Scientist: The target is the carrier domain of tyrocidine synthase 2 from Brevibacillus parabrevis: APQTELEQLLAGIWADVLGIKQVGTQDNFFELGGDSIKAIQVSTRLNASGWTLAMKELFQYPTIEEAALRVIPNS

The starting antibody Fv, numbered sequentially along each chain, is: VH: QITLKESGPTLVKPTQTLTLTCTFSGFSLSDLGFLISWIRQPPGKALEWLASIFPEDIELYNPSLKSRLTVTKDTSKNQVVLTMTNMDPVDTATYYCARMDISYREYWGQGTLVTVSS VL: DIQMTQSPSSLSTSVGDRVTITCRASQDVHRLFAWYQQKPGKAPKLLIYDASSLASGVASRFSGSGSGTDFTFTISSLQPEDVATYFCQQSSIGVPTFGQGTKLEIK

A model of the two together, with the target as the first chain:
């Protein structure tokens, strides 16, 4: 289960973009039905919420618990 | 009025390196929310995805062709460039570049036929 | 590589008829599935994305359904302008692959 506010934010965005109810912190974005277009949608939604996850990091670290460690505030 | 156009040689010899340029207008690589893909289609056969590039300088490659492919961008010229090494007659195909965005709108170039022959 | 088995390879039918084309993915692709139309000498045109969502500007007689491995594309009432080759496509794990196509003709 998502433990931090940032993990909860990412899990919500992923669930909404992927059209599923819930995302666990160890679930892999691409194994849940993500692709390149949906990855862009995640990045765009996260940016609108005040945070940045580099697209490279999402492809390299595709779980919530991994990705959350790579998120930085917008400048 | 987003447009894309492929350019480059139409005839290459086996073992040569192919360089194709996608020149586009109506958007910029300074914008976000899309990717540019290279896709080819041998005559009478299925489409085959080759590579994609994001404005954020992420490149994705077809794993079966990855050692032969490089995609780069030139933001100031509104261009994306595909390089494919060690061409073989089986690589004869129409090559397309396309812009695909987060709203699932797609804009394709007209395609360019590349023939690989001695 | 996720392989696509598209059926039939060609189809000849009459204006007004219902057309059904099927595709099977070699493994679960969820709903990451699209259908394209291609006319001779032209680039492909996206008709359906996410298995069942109609792309912008596409006529409502086109539809798609399915999830997982089995997907169906339907033209509810064939029109003369629908003569084309139709391709399925999956995009799971960021590596798109395409079916070999179904050539649709009018009797």
């Amino acid at each position: 289960a998502p433990q931090t506010e940032l993990e909860q934010l990412l899990a919500g965005i992923w669930a909404d973009v992927l059209g599923i109810k819930q995302v666990g912190t160890q679930d892999n974005f691409f194994e849940l039905g993500g692709d390149s277009i949906k990855a862009i949608q995640v990045s765009t939604r996260l940016n609108a919420s005040g945070w940045t996850l580099a697209m490279k990091e999402l492809f390299q670290y595709p779980t919530i618990e991994e990705a959350a460690l790579r998120v930085i505030p917008n400048s | 009025q987003i447009t894309l156009k492929e350019s480059g040689p139409t005839l290459v010899k086996p073992t040569q390196t192919l360089t194709l340029t996608c020149t586009f207008s109506g958007f910029s690589l300074s914008d976000l929310g899309f990717l540019i893909s290279w896709i080819r289609q041998p005559p009478g056969k299925a489409l085959e995805w080759l590579a994609s590039i994001f404005p954020e300088d992420i490149e994705l490659y077809n794993p079966s062709l990855k050692s032969r492919l490089t995609v780069t961008k030139d933001t100031s010229k509104n261009q994306v460039v595909l390089t494919m090494t060690n061409m073989d007659p089986v690589d004869t195909a129409t090559y397309y570049c396309a812009r695909m965005d987060i709203s699932y709108r797609e804009y394709w170039g007209q395609g360019t036929l590349v023939t690989v022959s001695s | 590589d996720i392989q696509m088995t598209q059926s039939p390879s060609s189809l000849s039918t009459s204006v007004g008829d219902r057309v059904t084309i099927t595709c099977r993915a070699s493994q679960d692709v969820h709903r990451l599935f699209a259908w394209y139309q291609q006319k001779p000498g032209k680039a492909p045109k996206l008709l359906i994305y996410d298995a069942s969502s109609l792309a912008s500007g596409v006529a409502s007689r086109f539809s798609g359904s399915g999830s997982g491995t089995d997907f169906t594309f339907t033209i509810s009432s064939l029109q003369p302008e629908d003569v084309a080759t139709y391709f399925c496509q999956q995009s799971s794990i960021g590596v798109p692959t395409f079916g070999q196509g179904t050539k649709l003709e009018i009797k």

Colleague: All the structures and binding outcomes we discuss are computed predictions, not measurements.

Scientist: Would the antibody bind better or worse after light-chain Leu32 to Asn?

Colleague: Better, by prediction, so this becomes the current lead. Leucine lies against target Gly33, Asp35 and Lys38, whereas asparagine hydrogen-bonds to the Gly33 backbone. A small amide probably suits this polar patch better than a hydrocarbon does.

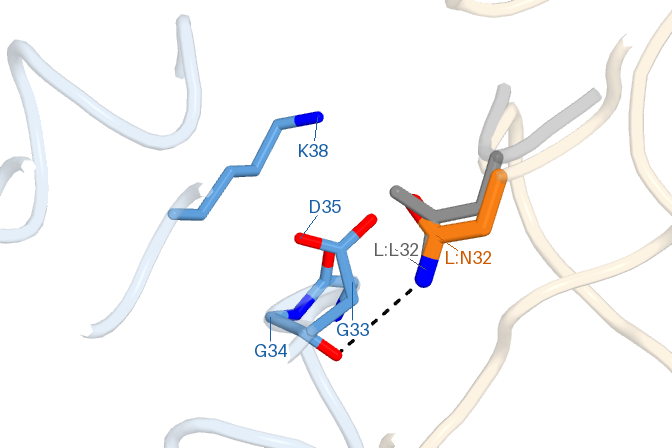
Light-chain Leu32 to Asn near target Gly33, Asp35 and Lys38, with the old side chain gray, the new one orange and target residues blue. In every panel, a dashed line is a polar contact in that particular model; only those that persist from model to model count as bonds in the text.

Scientist: Do heavy-chain Glu56 to Trp and Met100 to Leu together weaken or strengthen the grip?

Colleague: They weaken the predicted grip and are dropped. Tryptophan keeps target Met55 and adds Ser43, while leucine sits closer to Ile37. However, heavy-chain Ile58 loses target Met55 and light-chain His30 loses target Leu32, among other rearrangements. Neither substitution can be blamed alone.

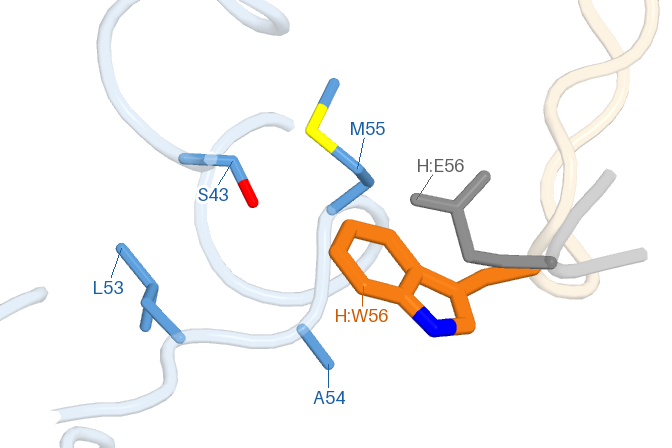
Heavy-chain Glu56 to Trp near target Ser43 and Met55.

Scientist: Is the effect of light-chain Ser92 to Phe on affinity positive, negative or null?

Colleague: Null, as modelled, so serine stays. It only grazes target Phe30, while the new ring rests on Glu31 and Gly33. An acid and a glycine presumably offer little greasy surface to bury.

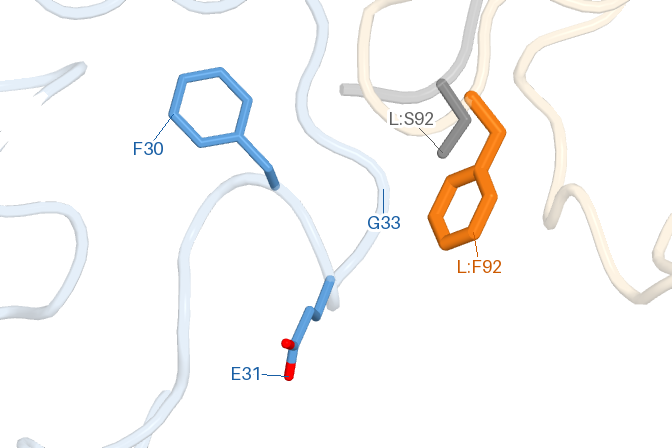
Light-chain Ser92 to Phe beside target Phe30, Glu31 and Gly33.

Scientist: Heavy-chain Tyr104 to Lys: good idea or bad idea for binding?

Colleague: Bad idea; predicted binding drops, and tyrosine stays. Both residues touch target Ile37, but lysine loses the hydrogen bond to Lys38. Removing the ring and putting a positive charge near that target lysine may both contribute.

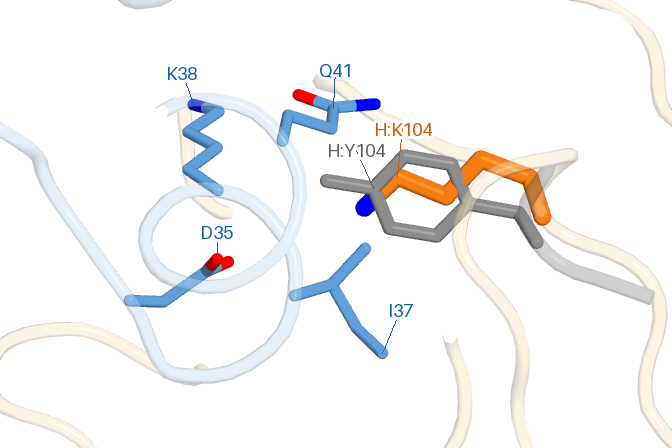
Heavy-chain Tyr104 to Lys near target Ile37 and Lys38.

Scientist: Would binding be better or worse after heavy-chain Leu35 to Trp?

Colleague: Far worse, the prediction says, so leucine remains. It sits against target Ile37. Tryptophan also reaches Ile40, but the antibody shifts on the target, pulling heavy-chain Phe54 off target Met55 and Phe59. The large ring seems too bulky for this space.

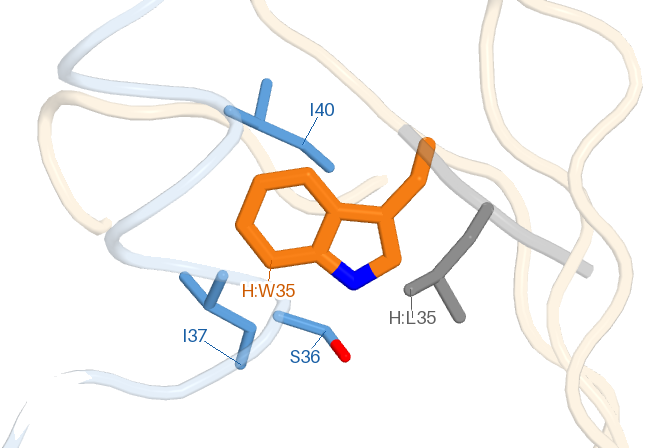
Heavy-chain Leu35 to Trp beside target Ser36, Ile37 and Ile40.

Scientist: Do heavy-chain Glu56 to Asp and light-chain Ile93 to Arg loosen or tighten the hold?

Colleague: They are predicted to tighten it, and both join the current lead. The shorter acid still touches target Met55. Where isoleucine only brushed the target, arginine lies against Phe30, forms a salt bridge with Glu31 and makes a backbone-to-backbone hydrogen bond with Gly34. That is suggestive, but the credit belongs to the pair.

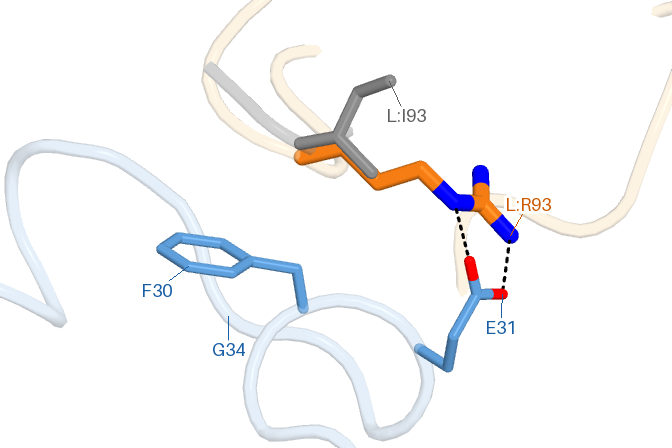
Light-chain Ile93 to Arg near target Phe30, Glu31 and Gly34.

Scientist: Is the effect of heavy-chain Gly33 to Trp with light-chain Arg93 to Trp positive, negative or null?

Colleague: Slightly negative for computed affinity, so neither is kept. The heavy-chain tryptophan spreads over target Ile40, Ser43, Thr44 and Asn47, where glycine hardly reached. The light-chain one keeps the backbone bond but gives up the salt bridge to target Glu31. Hydrogen bonds also rearrange elsewhere, leaving the cause unclear.

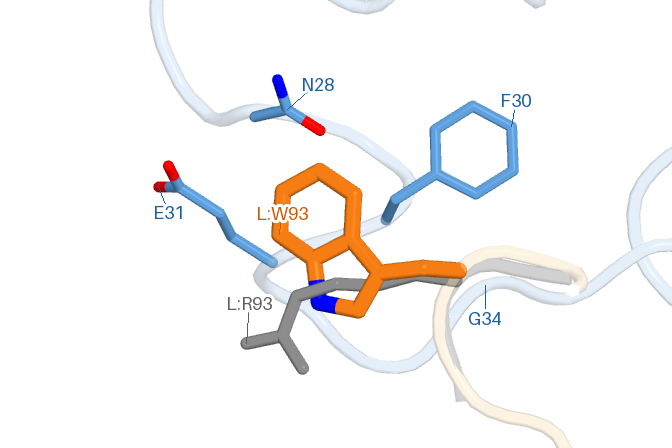
Light-chain Arg93 to Trp near target Asn28, Phe30, Glu31 and Gly34.

Scientist: Heavy-chain Asp57 to Phe: good idea or bad?

Colleague: Neither, really. Predicted binding holds steady, and aspartate stays. It skims target Ala54, Met55 and Lys56, while phenylalanine finds no lasting contact, suggesting a peripheral position.

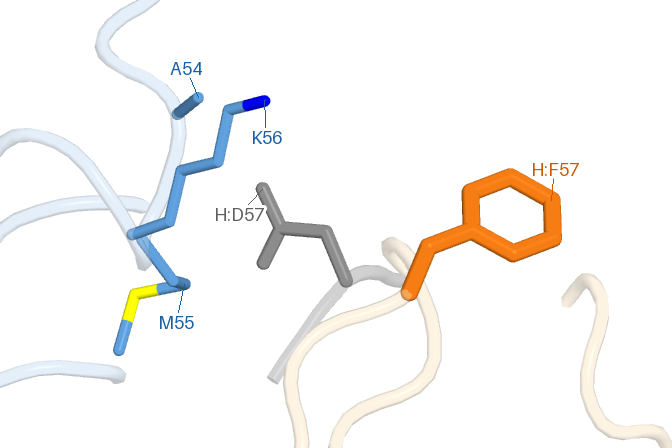
Heavy-chain Asp57 to Phe with target Ala54, Met55 and Lys56.

Scientist: Would it bind better or worse after heavy-chain Gly33 to Asp?

Colleague: Neither; binding is expected to be similar, so glycine remains. Both residues only brush target Ile40, and the added charge finds no partner.

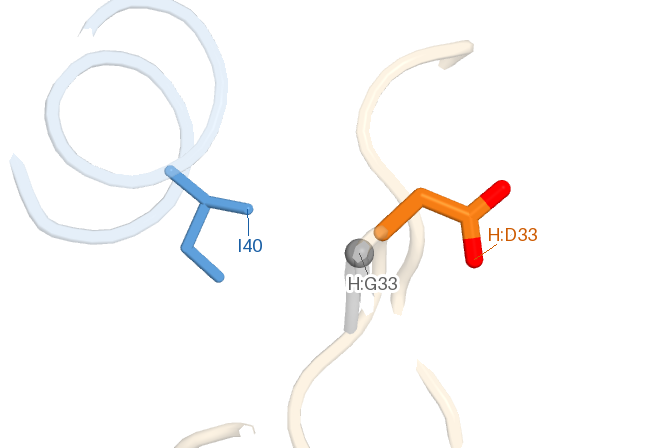
Heavy-chain Gly33 to Asp near target Ile40.

Scientist: Does heavy-chain Ile102 to Leu weaken or strengthen the grip?

Colleague: The modelled grip is essentially unchanged, and isoleucine stays. Leucine loses the packing against target Gln41 but preserves the backbone hydrogen bond to it, along with contact to Ile40 and Thr44. Either branched hydrocarbon seems to serve in this part of CDR-H3.

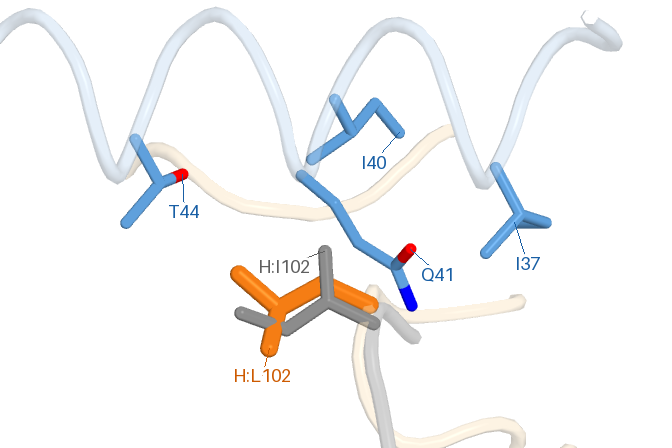
Heavy-chain Ile102 to Leu beside target Ile40, Gln41 and Thr44.

Scientist: Is light-chain Asp50 to Glu positive, negative or null for affinity?

Colleague: Null in the prediction, so aspartate is retained. Both acids form a salt bridge with target Lys38. The longer one also approaches the like charge of target Asp35, without an evident net cost.

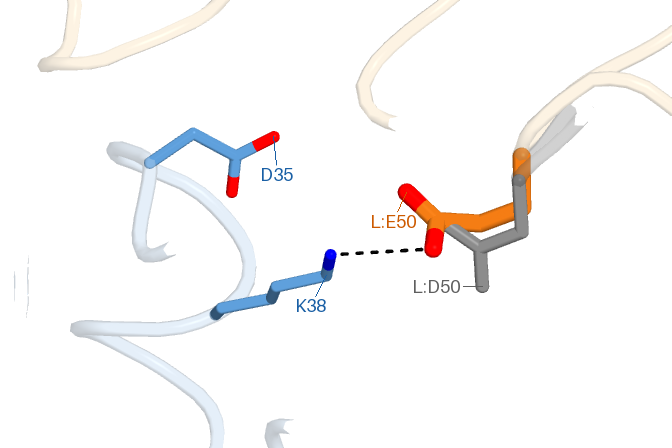
Light-chain Asp50 to Glu near target Asp35 and Lys38.

Scientist: Heavy-chain Ile58 to Phe: good idea or bad for binding?

Colleague: Good idea; predicted affinity rises, making this variant the current lead. Isoleucine touches target Lys56 and Phe59, and phenylalanine covers Met55 as well. Nearby, heavy-chain Pro55 settles against target Ile40. The ring probably lets CDR-H2 fill this largely hydrophobic patch more completely.

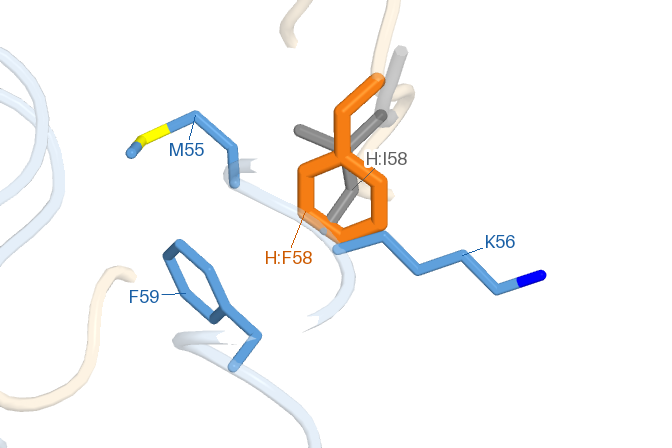
Heavy-chain Ile58 to Phe beside target Met55, Lys56 and Phe59.

Scientist: Would binding be better or worse with light-chain Ser92 to His?

Colleague: About the same, as computed, so serine stays. Histidine turns a glancing contact into a hydrogen bond with the target's Phe30 backbone. Losses elsewhere, including heavy-chain Leu35 against target Ile37, may offset it.

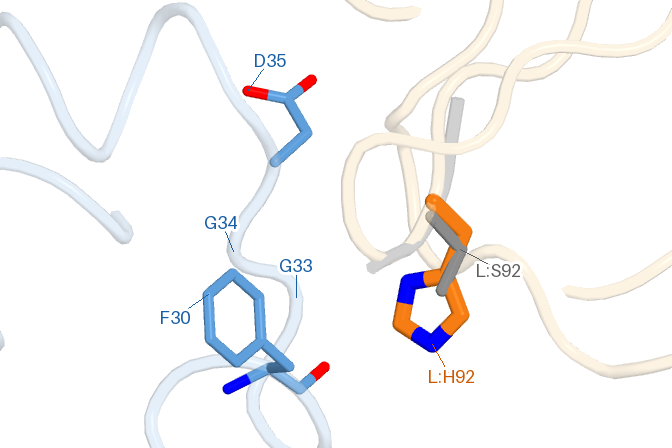
Light-chain Ser92 to His near target Phe30 and Gly34.

Scientist: Does light-chain Arg93 to Tyr weaken or strengthen the hold?

Colleague: Neither, by prediction, and arginine remains. Tyrosine keeps the contact with target Phe30 and the backbone bond with Gly34, and simply leans on Glu31. The salt bridge therefore looks replaceable.

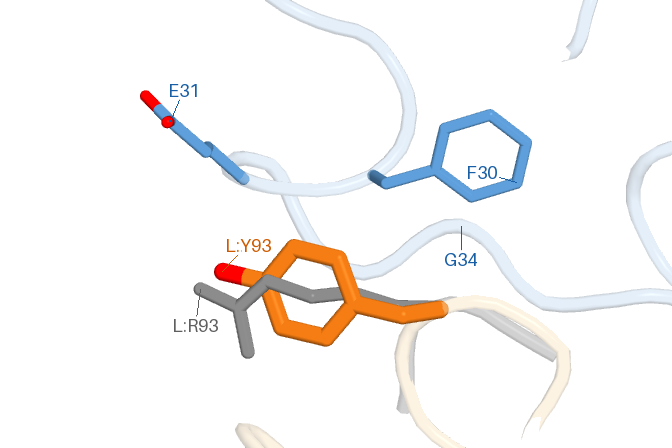
Light-chain Arg93 to Tyr beside target Phe30, Glu31 and Gly34.

Scientist: Is the effect of light-chain His30 to Ser positive, negative or null?

Colleague: Null for modelled affinity, so histidine stays. It bonds to the target's Glu31 backbone and rests on Leu32 and Gly33, while serine scarcely reaches Gly33. Light-chain Arg93 loses its salt bridge too. The contacts don't explain why this costs so little.

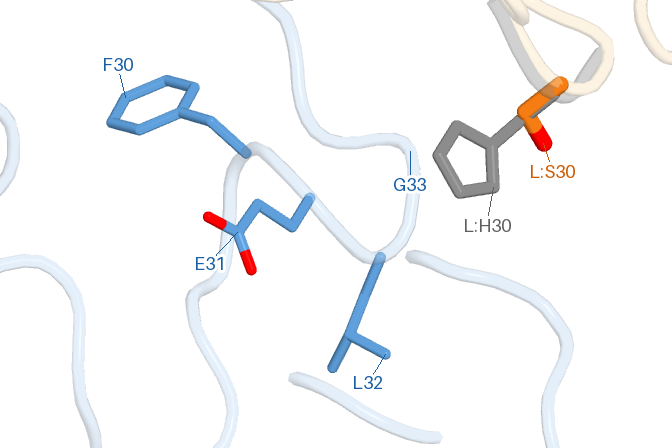
Light-chain His30 to Ser near target Glu31, Leu32 and Gly33.

Scientist: Heavy-chain Met100 to Ile: good idea or bad?

Colleague: Neither; expected binding is level, and methionine is kept. Isoleucine sits more firmly against target Ile37, but the salt bridge from light-chain Arg93 to target Glu31 disappears. Both effects may be small.

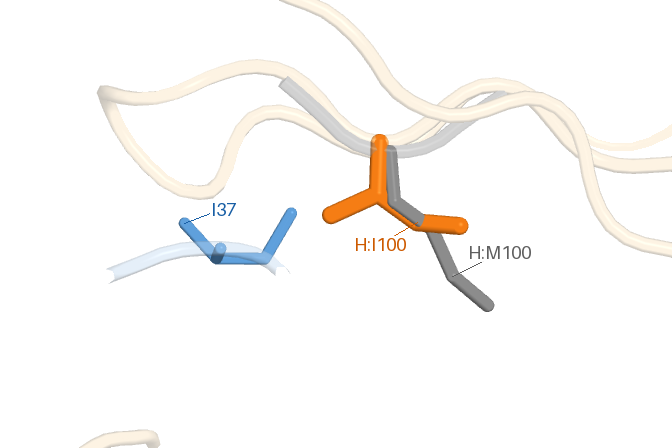
Heavy-chain Met100 to Ile beside target Ile37.

Scientist: Would it bind better or worse after heavy-chain Asp56 to Met and Tyr104 to Trp?

Colleague: Worse, according to the prediction, so both are dropped. Methionine moves to target Thr52, giving up aspartate's packing on Met55 and its hydrogen bond to that residue's backbone. Tryptophan keeps target Ile37 but loses the bond to Lys38. Either substitution could be responsible.

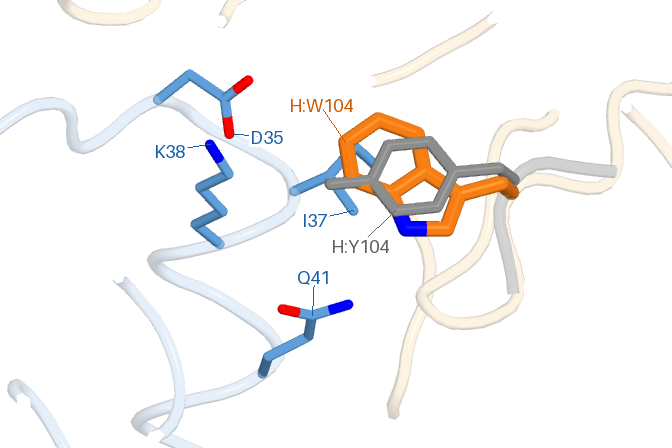
Heavy-chain Tyr104 to Trp near target Ile37 and Lys38.

Scientist: Does heavy-chain Phe58 to Glu weaken or strengthen the grip?

Colleague: It weakens the computed grip, so phenylalanine stays. Glutamate still touches target Met55 and Lys56, but loses Phe59 and forms no salt bridge with the lysine. This patch appears to reward hydrophobic coverage over an opposite charge.

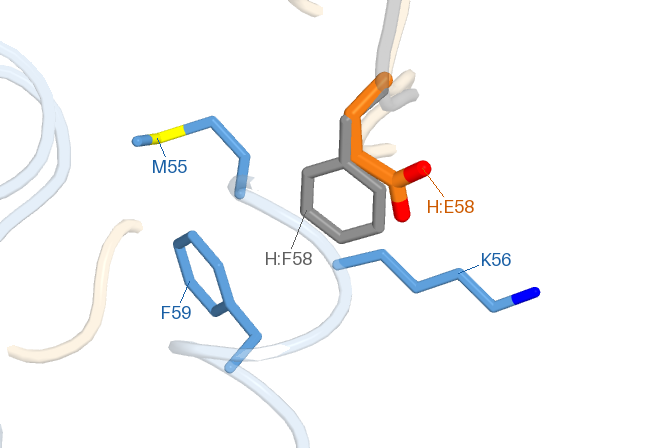
Heavy-chain Phe58 to Glu beside target Met55, Lys56 and Phe59.

Scientist: Which variant comes out best overall?

Colleague: The one combining light-chain Leu32 to Asn and Ile93 to Arg with heavy-chain Glu56 to Asp and Ile58 to Phe. It is predicted to bind far better than the start, with a confidently modelled interface. Its sequence is: VH: QITLKESGPTLVKPTQTLTLTCTFSGFSLSDLGFLISWIRQPPGKALEWLASIFPDDFELYNPSLKSRLTVTKDTSKNQVVLTMTNMDPVDTATYYCARMDISYREYWGQGTLVTVSS VL: DIQMTQSPSSLSTSVGDRVTITCRASQDVHRNFAWYQQKPGKAPKLLIYDASSLASGVASRFSGSGSGTDFTFTISSLQPEDVATYFCQQSSRGVPTFGQGTKLEIK

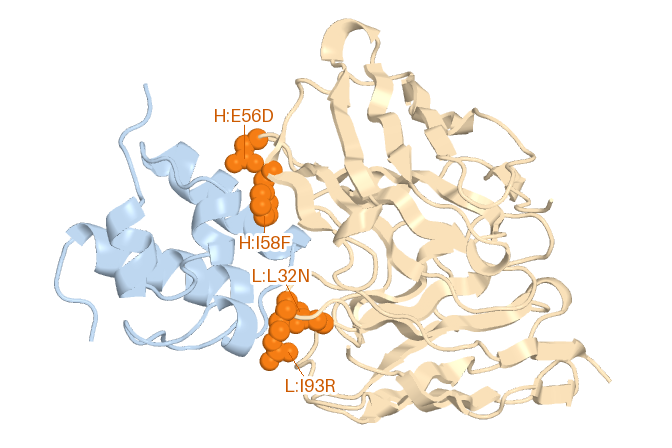
The final complex, with the target pale blue, the antibody pale orange and side chains that differ from the start as orange spheres.

Scientist: So what does this target want from a binder?

Colleague: The predictions favor hydrophobic side chains over target Ile37, Ile40, Met55 and Phe59. Heavy-chain Leu35, Phe54, Phe58, Leu60, Ile102 and Tyr104 supply them, and leucine does as well at 102. Alongside, heavy-chain Asp56 bonds to the target's Met55 backbone.

Around the target's Gly33 to Asp35 loop and Lys38, they favor polar partners from the light chain: an amide at 32, an acid at 50, and arginine or tyrosine at 93, with Ser91 bonding to target Asp35.

They argue against tryptophan at heavy-chain 35, glutamate at 58 and lysine at 104. Extra contact alone, as at light-chain 92, brings no predicted gain.